# Nanobody recognition of a HEPN domain-containing protein

Target, a HEPN domain-containing protein: MTEDNRRRNLTLELKRSDESWLAAVNLRGLNLNADAVSRAYYAMVHMARAVLLTEGLEARTHSGVATLLNLHFVRAGRLPSSAPRALTQLQGEREAADDDASAIYSQEDVEDIFARALESCQTCRTLLAQDGWLD

Starting nanobody, numbered sequentially along its chain: EVQLAESGGGLVEPGGSLRLSCAASGRTFSKYNVGWGRQAPGKQRELVATIIGRDIAKYVDSVKGRFTISRDNAKNTVYLQMNSLKPEDTAVYYCNAKKEGGGLGYYESWGQGTQVTVSS

Predicted starting complex, target first:
């Protein structure tokens, strides 16, 4: 992948992350908590994919994103382990909720999830800025 | 920046209908997620309907099936059709617009509000 293609793909992932986050904020405002959590999760996935693209990495699955972040960024001391942990935790919560149609997110659950997602995304964005990937 | 001006509020009996309109100014109106919020006396303003992205309408449960949000990008207008109105719907209704600002930030605008009163 050329550097120009990598930067374009990274920019697209950032845009998708921002769009997903805005959707999450709106859905939370409507008390549509399951939908809000889902969009917050996708905001984290897209942000994490942007980070992977700085090294030309792409994962085939969402769980692969967390694996590659741990291997290439956390072990290298470039990201705290909390960033990919938030991805894994939210993915597990969404999968469990899909198996149980009666699953309910309290407002406290949603606030905690949003705080973790925001922190993870901000940490990733700080790395992107420090490494010269943000304009 | 977008500026929003609401109209169409009024007094209506329970079970009645009202259609709210919101005129938006600005060249980038189509880039905004648009919605409606309301503030009942003594309560915080709450979102009741939003259009996510291009055309995905979502509603708070208390109005689902009764309210319909729509937009006309050519006219820079957002609508809220309110049917089967209840006294609990009494509030000042505000038009809302959100646009992504990068870095998980967003720009948000609210209109001045229009009063809806549902009373016998």
């Amino acid at each position: 992948m050329t550097e120009d293609n990598r930067r374009r793909n990274l920019t697209l992932e950032l845009k998708r992350s921002d769009e997903s986050w805005l959707a999450a904020v709106n859905l939370r405002g409507l008390n549509l908590n399951a939908d809000a959590v889902s969009r917050a999760y996708y905001a984290m996935v897209h942000m994490a994919r942007a980070v992977l693209l700085t090294e030309g990495l792409e994962a085939r699955t969402h769980s692969g994103v967390a694996t590659l972040l741990n291997l290439h960024f956390v072990r290298a001391g470039r990201l705290p382990s909390s960033a990919p942990r938030a991805l894994t935790q939210l993915q597990g919560e969404r999968e469990a909720a899909d198996d149980d149609a009666s699953a309910i997110y309290s407002q406290e659950d949603v606030e905690d999830i949003f705080a973790r997602a925001l922190e993870s995304c901000q940490t990733c964005r700080t790395l992107l800025a420090q490494d010269g990937w943000l304009d | 920046e977008v500026q929003l001006a609401e109209s169409g509020g009024g007094l209506v009996e329970p079970g009645g209908s009202l259609r709210l309109s919101c005129a938006a100014s600005g060249r980038t109106f189509s880039k905004y997620n648009v919605g409606w919020g309301r503030q009942a006396p003594g309560k915080q303003r709450e979102l009741v309907a939003t259009i996510i992205g291009r055309d995905i309408a979502k509603y708070v449960d208390s109005v689902k099936g009764r309210f319909t949000i729509s937009r006309d990008n050519a006219k820079n207008t957002v609508y809220l059709q309110m049917n089967s109105l209840k006294p609990e719907d009494t509030a000042v209704y505000y038009c809302n617009a959100k646009k992504e600002g990068g870095g998980l930030g967003y720009y948000e605008s609210w209109g001045q509000g229009t009063q809806v009163t549902v009373s016998s």

All structures and binding effects described here were computed, and none of the nanobodies was made or assayed.

## Round 1: Ile56Glu

Ile56Glu was predicted to improve binding. In the nanobody's CDR2 loop, isoleucine had only grazed target Arg39, whereas glutamate formed a salt bridge with it. Giving this positive charge a negative partner probably explained the gain. The variant became the template, the best design so far and the basis for further substitutions.

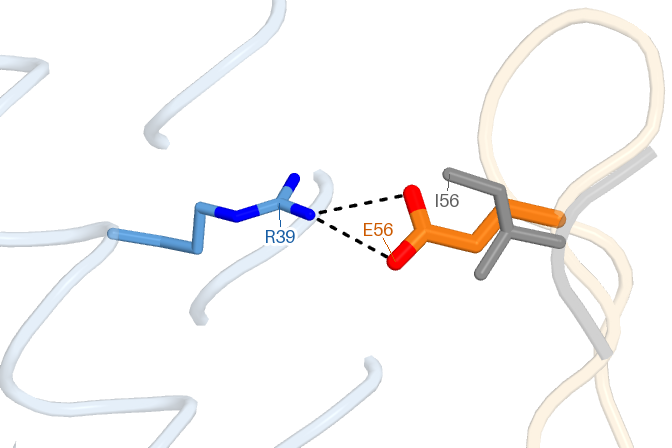
Ile56Glu beside target Arg39, with the old side chain in gray, the new one in orange and target residues in blue. Dashes in these pictures mark polar contacts in a single prediction; the text counts only contacts that most of the models share.

## Round 2: Lys98Met

With Lys98Met in CDR3, predicted affinity was higher. Lysine had rested against target Leu22 and hydrogen-bonded to target Asn26. Methionine kept the leucine contact, while the nanobody's Asn33 took over the bond to Asn26. An uncharged chain plausibly suited the leucine better, with the polar partner still satisfied. Met98 joined the template.

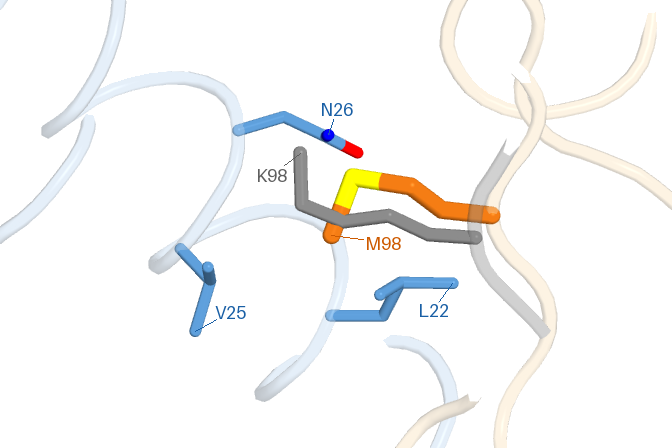
Lys98Met with target Leu22, Val25 and Asn26.

## Round 3: Asn33Leu/Tyr59Val/Tyr106Arg

Asn33Leu/Tyr59Val/Tyr106Arg was a far poorer predicted binder. In CDR1, Leu33 still touched target Leu22 but could not hydrogen-bond to Asn26, which also lost contact with the nanobody's Ile52. In CDR3, Tyr106 had covered target Leu22 and Val25, while arginine reached only Leu22. Position 59 in CDR2 stayed peripheral. Both polar and nonpolar contacts were lost, and their costs could not be separated.

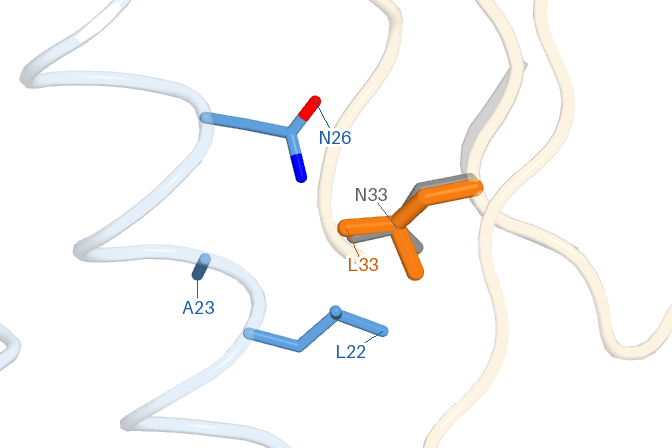
Asn33Leu with target Leu22, Ala23 and Asn26.

## Round 4: Lys58Gly

Lys58Gly was predicted to impair binding severely. This CDR2 lysine had laid its hydrocarbon stem against target Leu27 and Leu32 and paired its charged tip with Asp35. Glycine gave up all of this and merely brushed target Leu30. The position apparently needed a long side chain able to span nonpolar and acidic surface.

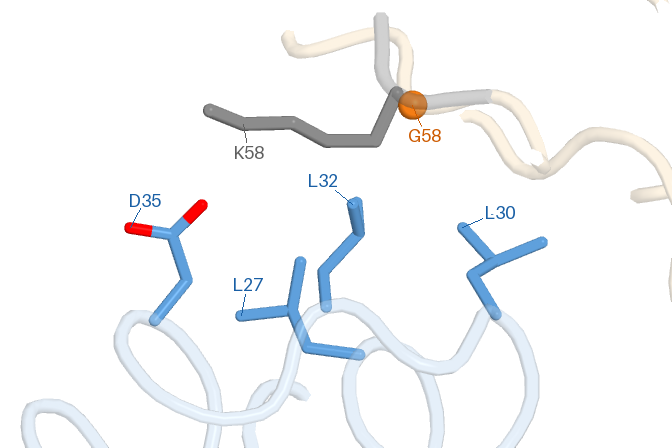
Lys58Gly with target Leu27, Leu30, Leu32 and Asp35.

## Round 5: Ile52Trp/Tyr59Leu/Glu100Ala

Predicted affinity was lower for Ile52Trp/Tyr59Leu/Glu100Ala. In CDR2, Ile52 had fitted against target Ala23, Asn26 and Leu27. Tryptophan missed Asn26, and the nanobody's Glu56 and Lys58 lost their salt bridges, perhaps because the bulky ring disturbed the loop. Leu59 remained marginal. In CDR3, Ala100 largely withdrew from target Asp18 and Glu19, while the backbone of the nanobody's Leu104 gained a hydrogen bond to target Trp21.

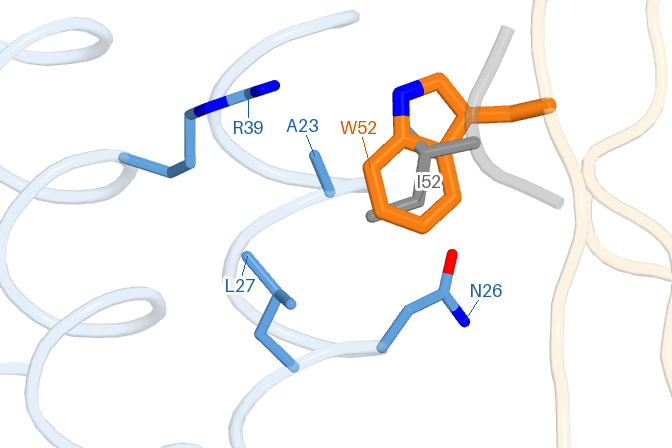
Ile52Trp with target Ala23, Asn26, Leu27 and Arg39.

## Round 6: Glu56Trp/Tyr59Trp/Glu100Phe

Glu56Trp/Tyr59Trp/Glu100Phe was predicted to impair binding. Trp56 lay against target Leu27 and Arg39 but forfeited the salt bridge, and Trp59 hardly reached the target. Phe100 kept contact with target Asp18 and removed the like-charge encounter with Glu19. The added aromatic surface seemingly did not repay the lost ion pair, although no substitution was isolated.

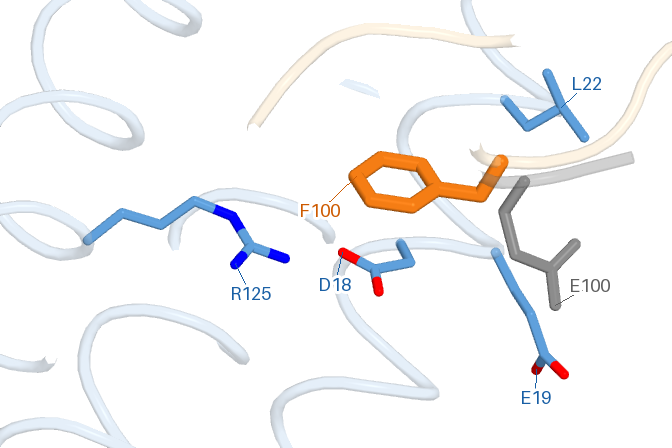
Glu100Phe with target Asp18, Glu19, Leu22 and Arg125.

## Round 7: Lys99Arg

Lys99Arg left predicted affinity essentially unchanged. Both side chains at this CDR3 position only skimmed target Leu22. A new backbone hydrogen bond from the nanobody's Leu104 to target Trp21 brought no evident benefit, and the template kept its lysine.

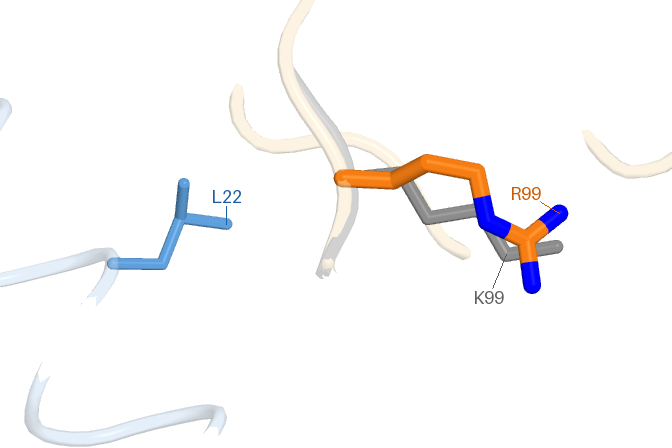
Lys99Arg beside target Leu22.

## Round 8: Lys99Met

Lys99Met was about as good a predicted binder as the template and was not adopted. Methionine, too, scarcely met target Leu22. The swap that had helped at position 98 did nothing here, presumably because this side chain contributed little to the interface, charged or not.

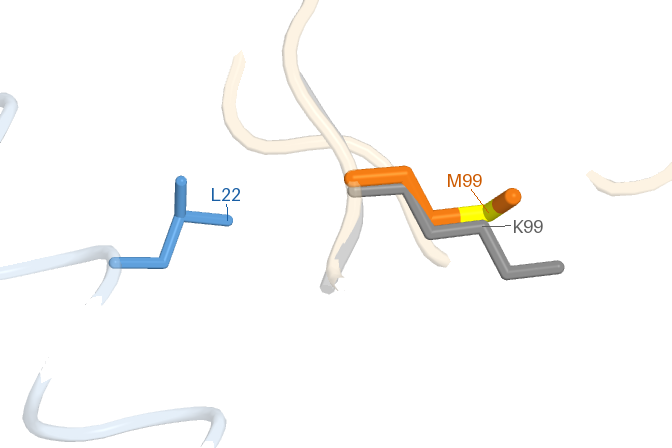
Lys99Met beside target Leu22.

## Round 9: Ile52Arg/Tyr59Arg/Leu104Phe

For Ile52Arg/Tyr59Arg/Leu104Phe, predicted affinity was much lower. The variant could not be placed reliably on the target, so its contacts were unknown. In the template, Leu104 of CDR3 nestled among target Trp21, Leu118 and Cys121. A rigid ring might have crowded that site, and the arginines brought charge toward largely nonpolar surface, but these explanations remained conjecture.

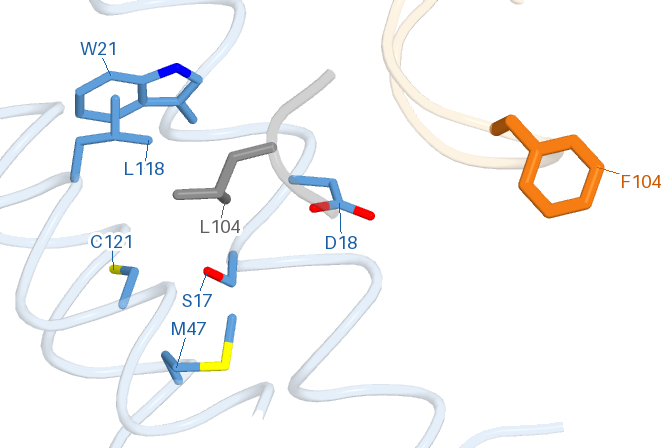
Leu104Phe, overlaid on the template's pose, with target residues including Trp21, Leu118 and Cys121.

## Round 10: Gly103Pro

Gly103Pro had no appreciable effect on predicted binding. The CDR3 glycine had lightly touched target Asp18 and Arg125, whereas proline made a backbone hydrogen bond to Gln122. The nanobody's Met98 reached target Val25, its Leu104 exchanged packing against Trp21 for a backbone hydrogen bond, and its Lys58 lost the salt bridge to Asp35. Gains and losses apparently balanced, and Gly103 was retained.

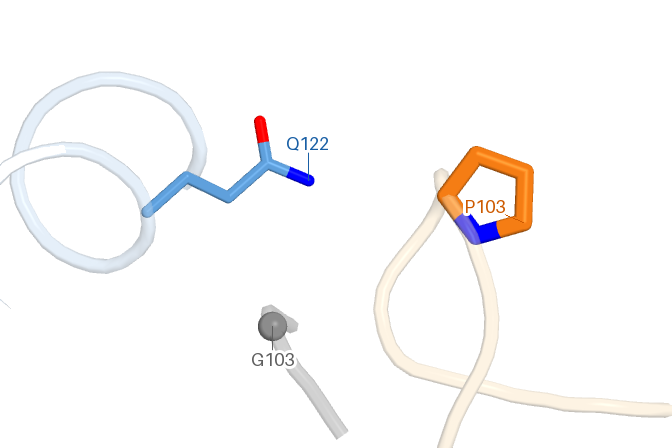
Gly103Pro with target Gln122, the earlier nanobody overlaid on the new pose.

## Round 11: Thr50Trp/Glu100Arg/Gly102Lys

Thr50Trp/Glu100Arg/Gly102Lys was predicted to impair binding greatly. No dependable model of the complex emerged. Positive charges at CDR3 positions 100 and 102 might have complemented target Asp18 and Glu19, but tryptophan demanded far more room than CDR2's Thr50 had occupied against target Leu30. Crowding was therefore one possible cause.

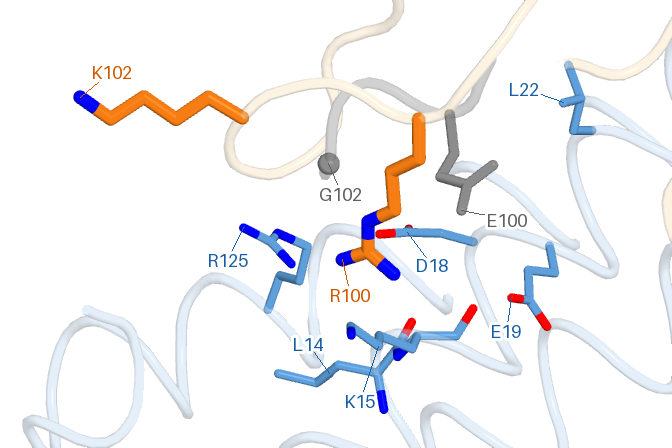
Glu100Arg/Gly102Lys, overlaid on the template's pose, with target residues including Asp18, Glu19 and Arg125.

## Round 12: Asn33His/Gly103Asp/Leu104Met

Asn33His/Gly103Asp/Leu104Met was a poorer predicted binder. Asp103 gained a salt bridge with target Arg125. Met104 preserved leucine's contacts with target Trp21, Leu118 and Cys121, though its backbone hydrogen bond moved from Asp18 to Trp21. His33 stayed against target Leu22, but Asn26 lost both its hydrogen bond and its contact with the nanobody's Ile52. This echoed round 3 and suggested that the arrangement around Asn26 mattered.

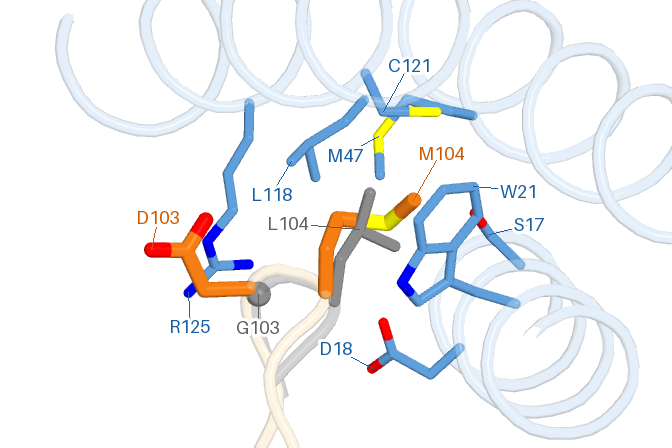
Gly103Asp/Leu104Met with target residues including Trp21, Leu118, Cys121 and Arg125.

## Round 13: Tyr59Ser

Predicted affinity held roughly steady with Tyr59Ser, and the template stayed as it was. Serine, like tyrosine, made only glancing contact with target Leu30 and Leu32. The ring seemed dispensable, hinting that the earlier combinations involving this position had suffered mainly from their other substitutions.

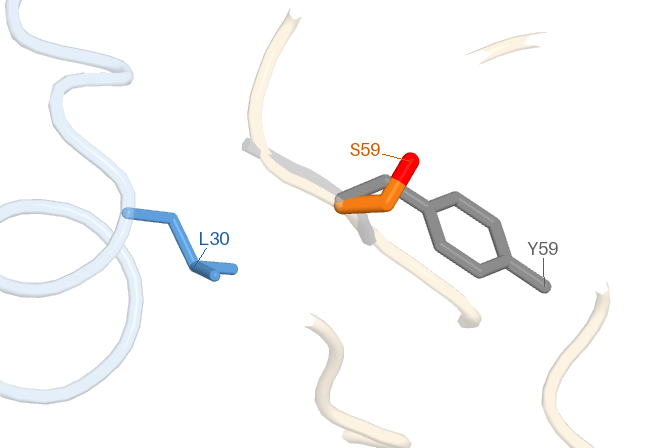
Tyr59Ser beside target Leu30.

## Round 14: Ile52Asn/Tyr59Asp/Tyr106Val

Ile52Asn/Tyr59Asp/Tyr106Val gave a far lower predicted affinity. The nanobody settled into a different position, with neither Asn52 nor Asp59 consistently touching the target. Val106 still met target Leu22 and Val25, but the nanobody's Asn33 left Leu22, and its Glu56 and Lys58 lost their salt bridges. Removing the nonpolar support of Ile52 may have loosened CDR2, though the combination left this uncertain.

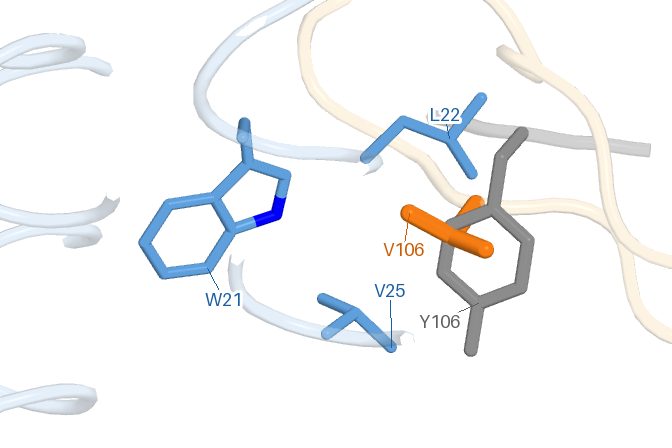
Tyr106Val with target Trp21, Leu22 and Val25.

## Round 15: Ile52Lys/Lys58Thr/Leu104Gly

Ile52Lys/Lys58Thr/Leu104Gly was a much poorer predicted binder. Its placement on the target was too uncertain for contacts to be assigned. Charge had replaced a nonpolar group at position 52, Thr58 was probably too short to reach target Asp35, and Gly104 offered no side chain to target Trp21, Leu118 and Cys121. Any of these could have contributed.

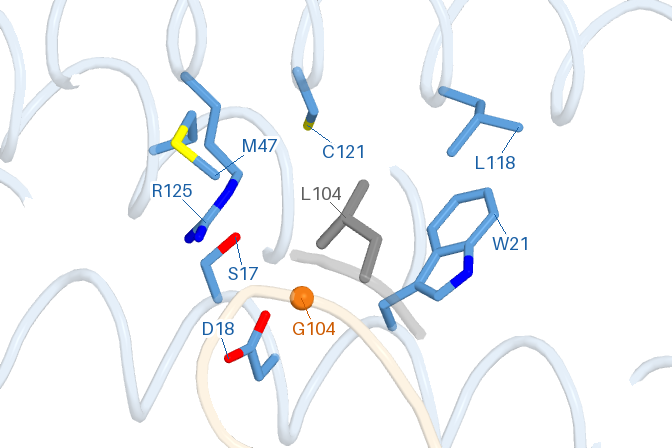
Leu104Gly, overlaid on the template's pose, with target residues including Trp21, Leu118 and Cys121.

## Round 16: Glu100Tyr

Glu100Tyr was predicted to impair binding. Tyrosine kept contact with target Asp18, hydrogen-bonded to it and to Arg125, and ended the unfavorable approach to Glu19. The nanobody's Leu104 also reached target Gln122. These seemingly favorable contacts did not explain the outcome.

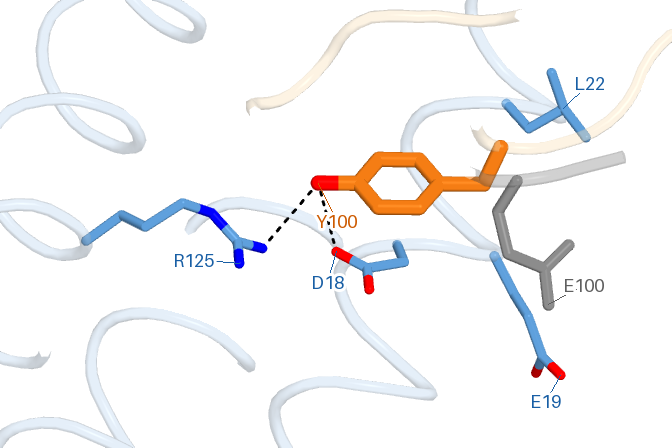
Glu100Tyr with target Asp18, Glu19, Leu22 and Arg125.

## Round 17: Lys58Arg/Glu100Ala/Gly101Leu

Lys58Arg/Glu100Ala/Gly101Leu was a better predicted binder. Arg58 preserved the contacts with target Leu27 and Leu32 and the salt bridge to Asp35, despite nearing the positive Arg39. Ala100 touched target Asp18 without placing a negative charge beside Glu19, and the backbone of the nanobody's Gly103 gained a hydrogen bond to Asp18. CDR3 position 101 had no lasting target contact as either glycine or leucine.

Relief of repulsion may have helped, but Ala100 had also appeared in the poorer variant of round 5, and no single substitution could be credited. All three entered the template.

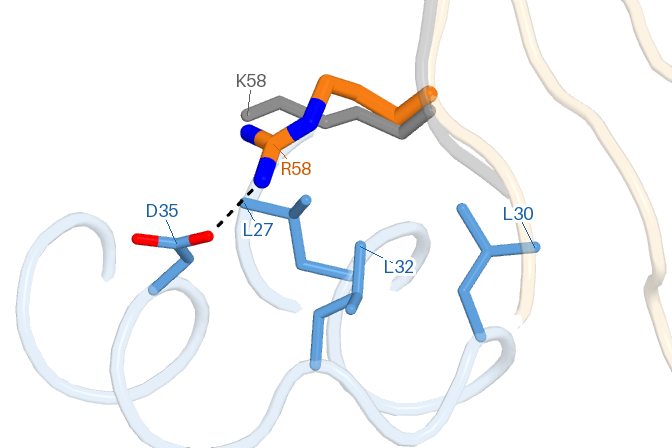
Lys58Arg with target Leu27, Leu30, Leu32 and Asp35.

## Round 18: Ile52Arg

Predicted affinity was lower with Ile52Arg. Arginine kept contact with target Ala23 but lost isoleucine's contacts with Asn26 and Leu27, and the nanobody's Asn33 no longer hydrogen-bonded to Asn26. Consistent with every other replacement at position 52, this suggested a site suited to a compact, nonpolar side chain. Isoleucine was retained.

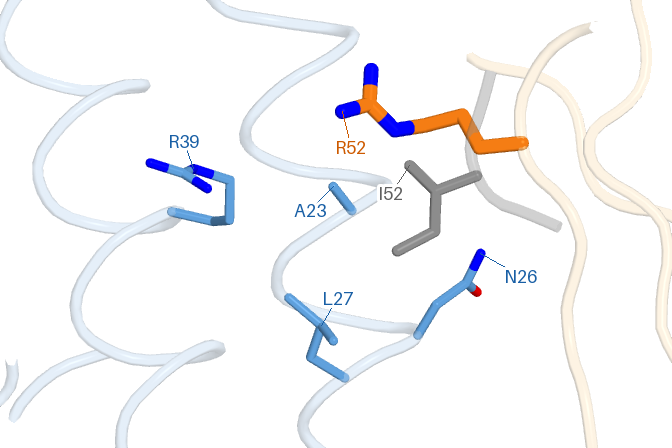
Ile52Arg with target Ala23, Asn26, Leu27 and Arg39.

## The final design

The best design was the template from round 17, carrying Ile56Glu/Lys58Arg/Lys98Met/Glu100Ala/Gly101Leu. Its predicted affinity was far higher than that of the starting nanobody, and its interface was modelled with confidence.

Final sequence: EVQLAESGGGLVEPGGSLRLSCAASGRTFSKYNVGWGRQAPGKQRELVATIIGRDEARYVDSVKGRFTISRDNAKNTVYLQMNSLKPEDTAVYYCNAMKALGGLGYYESWGQGTQVTVSS

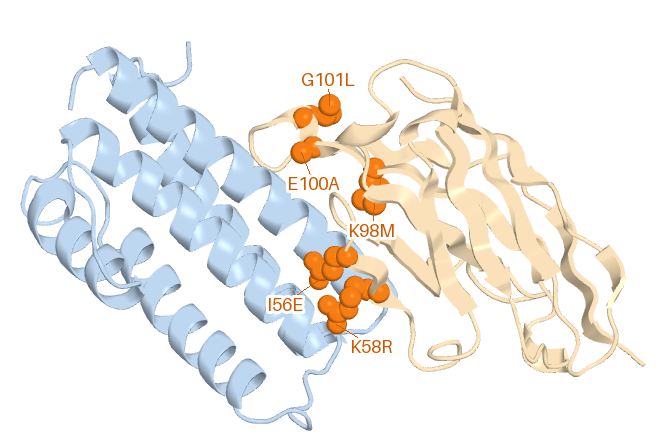
The final complex, with the target in pale blue, the nanobody in pale orange and the substituted side chains as orange spheres.

## What the target asked of a binder

The predictions favored nonpolar side chains along the target's helical surface, supported by well-placed polar partners. In CDR2, these were a compact Ile52 against target Ala23, Asn26 and Leu27, an acidic Glu56 facing target Arg39, and a long, basic residue at 58 crossing target Leu27 and Leu32 to reach Asp35. The nanobody's Thr50 and framework residues Leu47 and Val60 covered target Leu30.

In CDR3, methionine was preferred to lysine at 98, beside target Leu22, with CDR1's Asn33 hydrogen-bonding to target Asn26. The nanobody's Tyr106 covered target Leu22 and Val25, and its Leu104 met target Trp21, Leu118 and Cys121. The best design also had a small, neutral Ala100 beside target Asp18. Support for the choices at 33, 50, 104 and 106, and for alanine at 100, came only from contacts and combined substitutions. Positions 59, 99 and 103 tolerated the single substitutions tried.

The predictions argued against truncating residue 58, putting bulky or polar groups at 52, placing an aromatic ring at 100, or leaving target Asn26 without a partner. An added hydrogen bond or salt bridge was no guarantee of higher predicted affinity, particularly when established contacts were lost with it.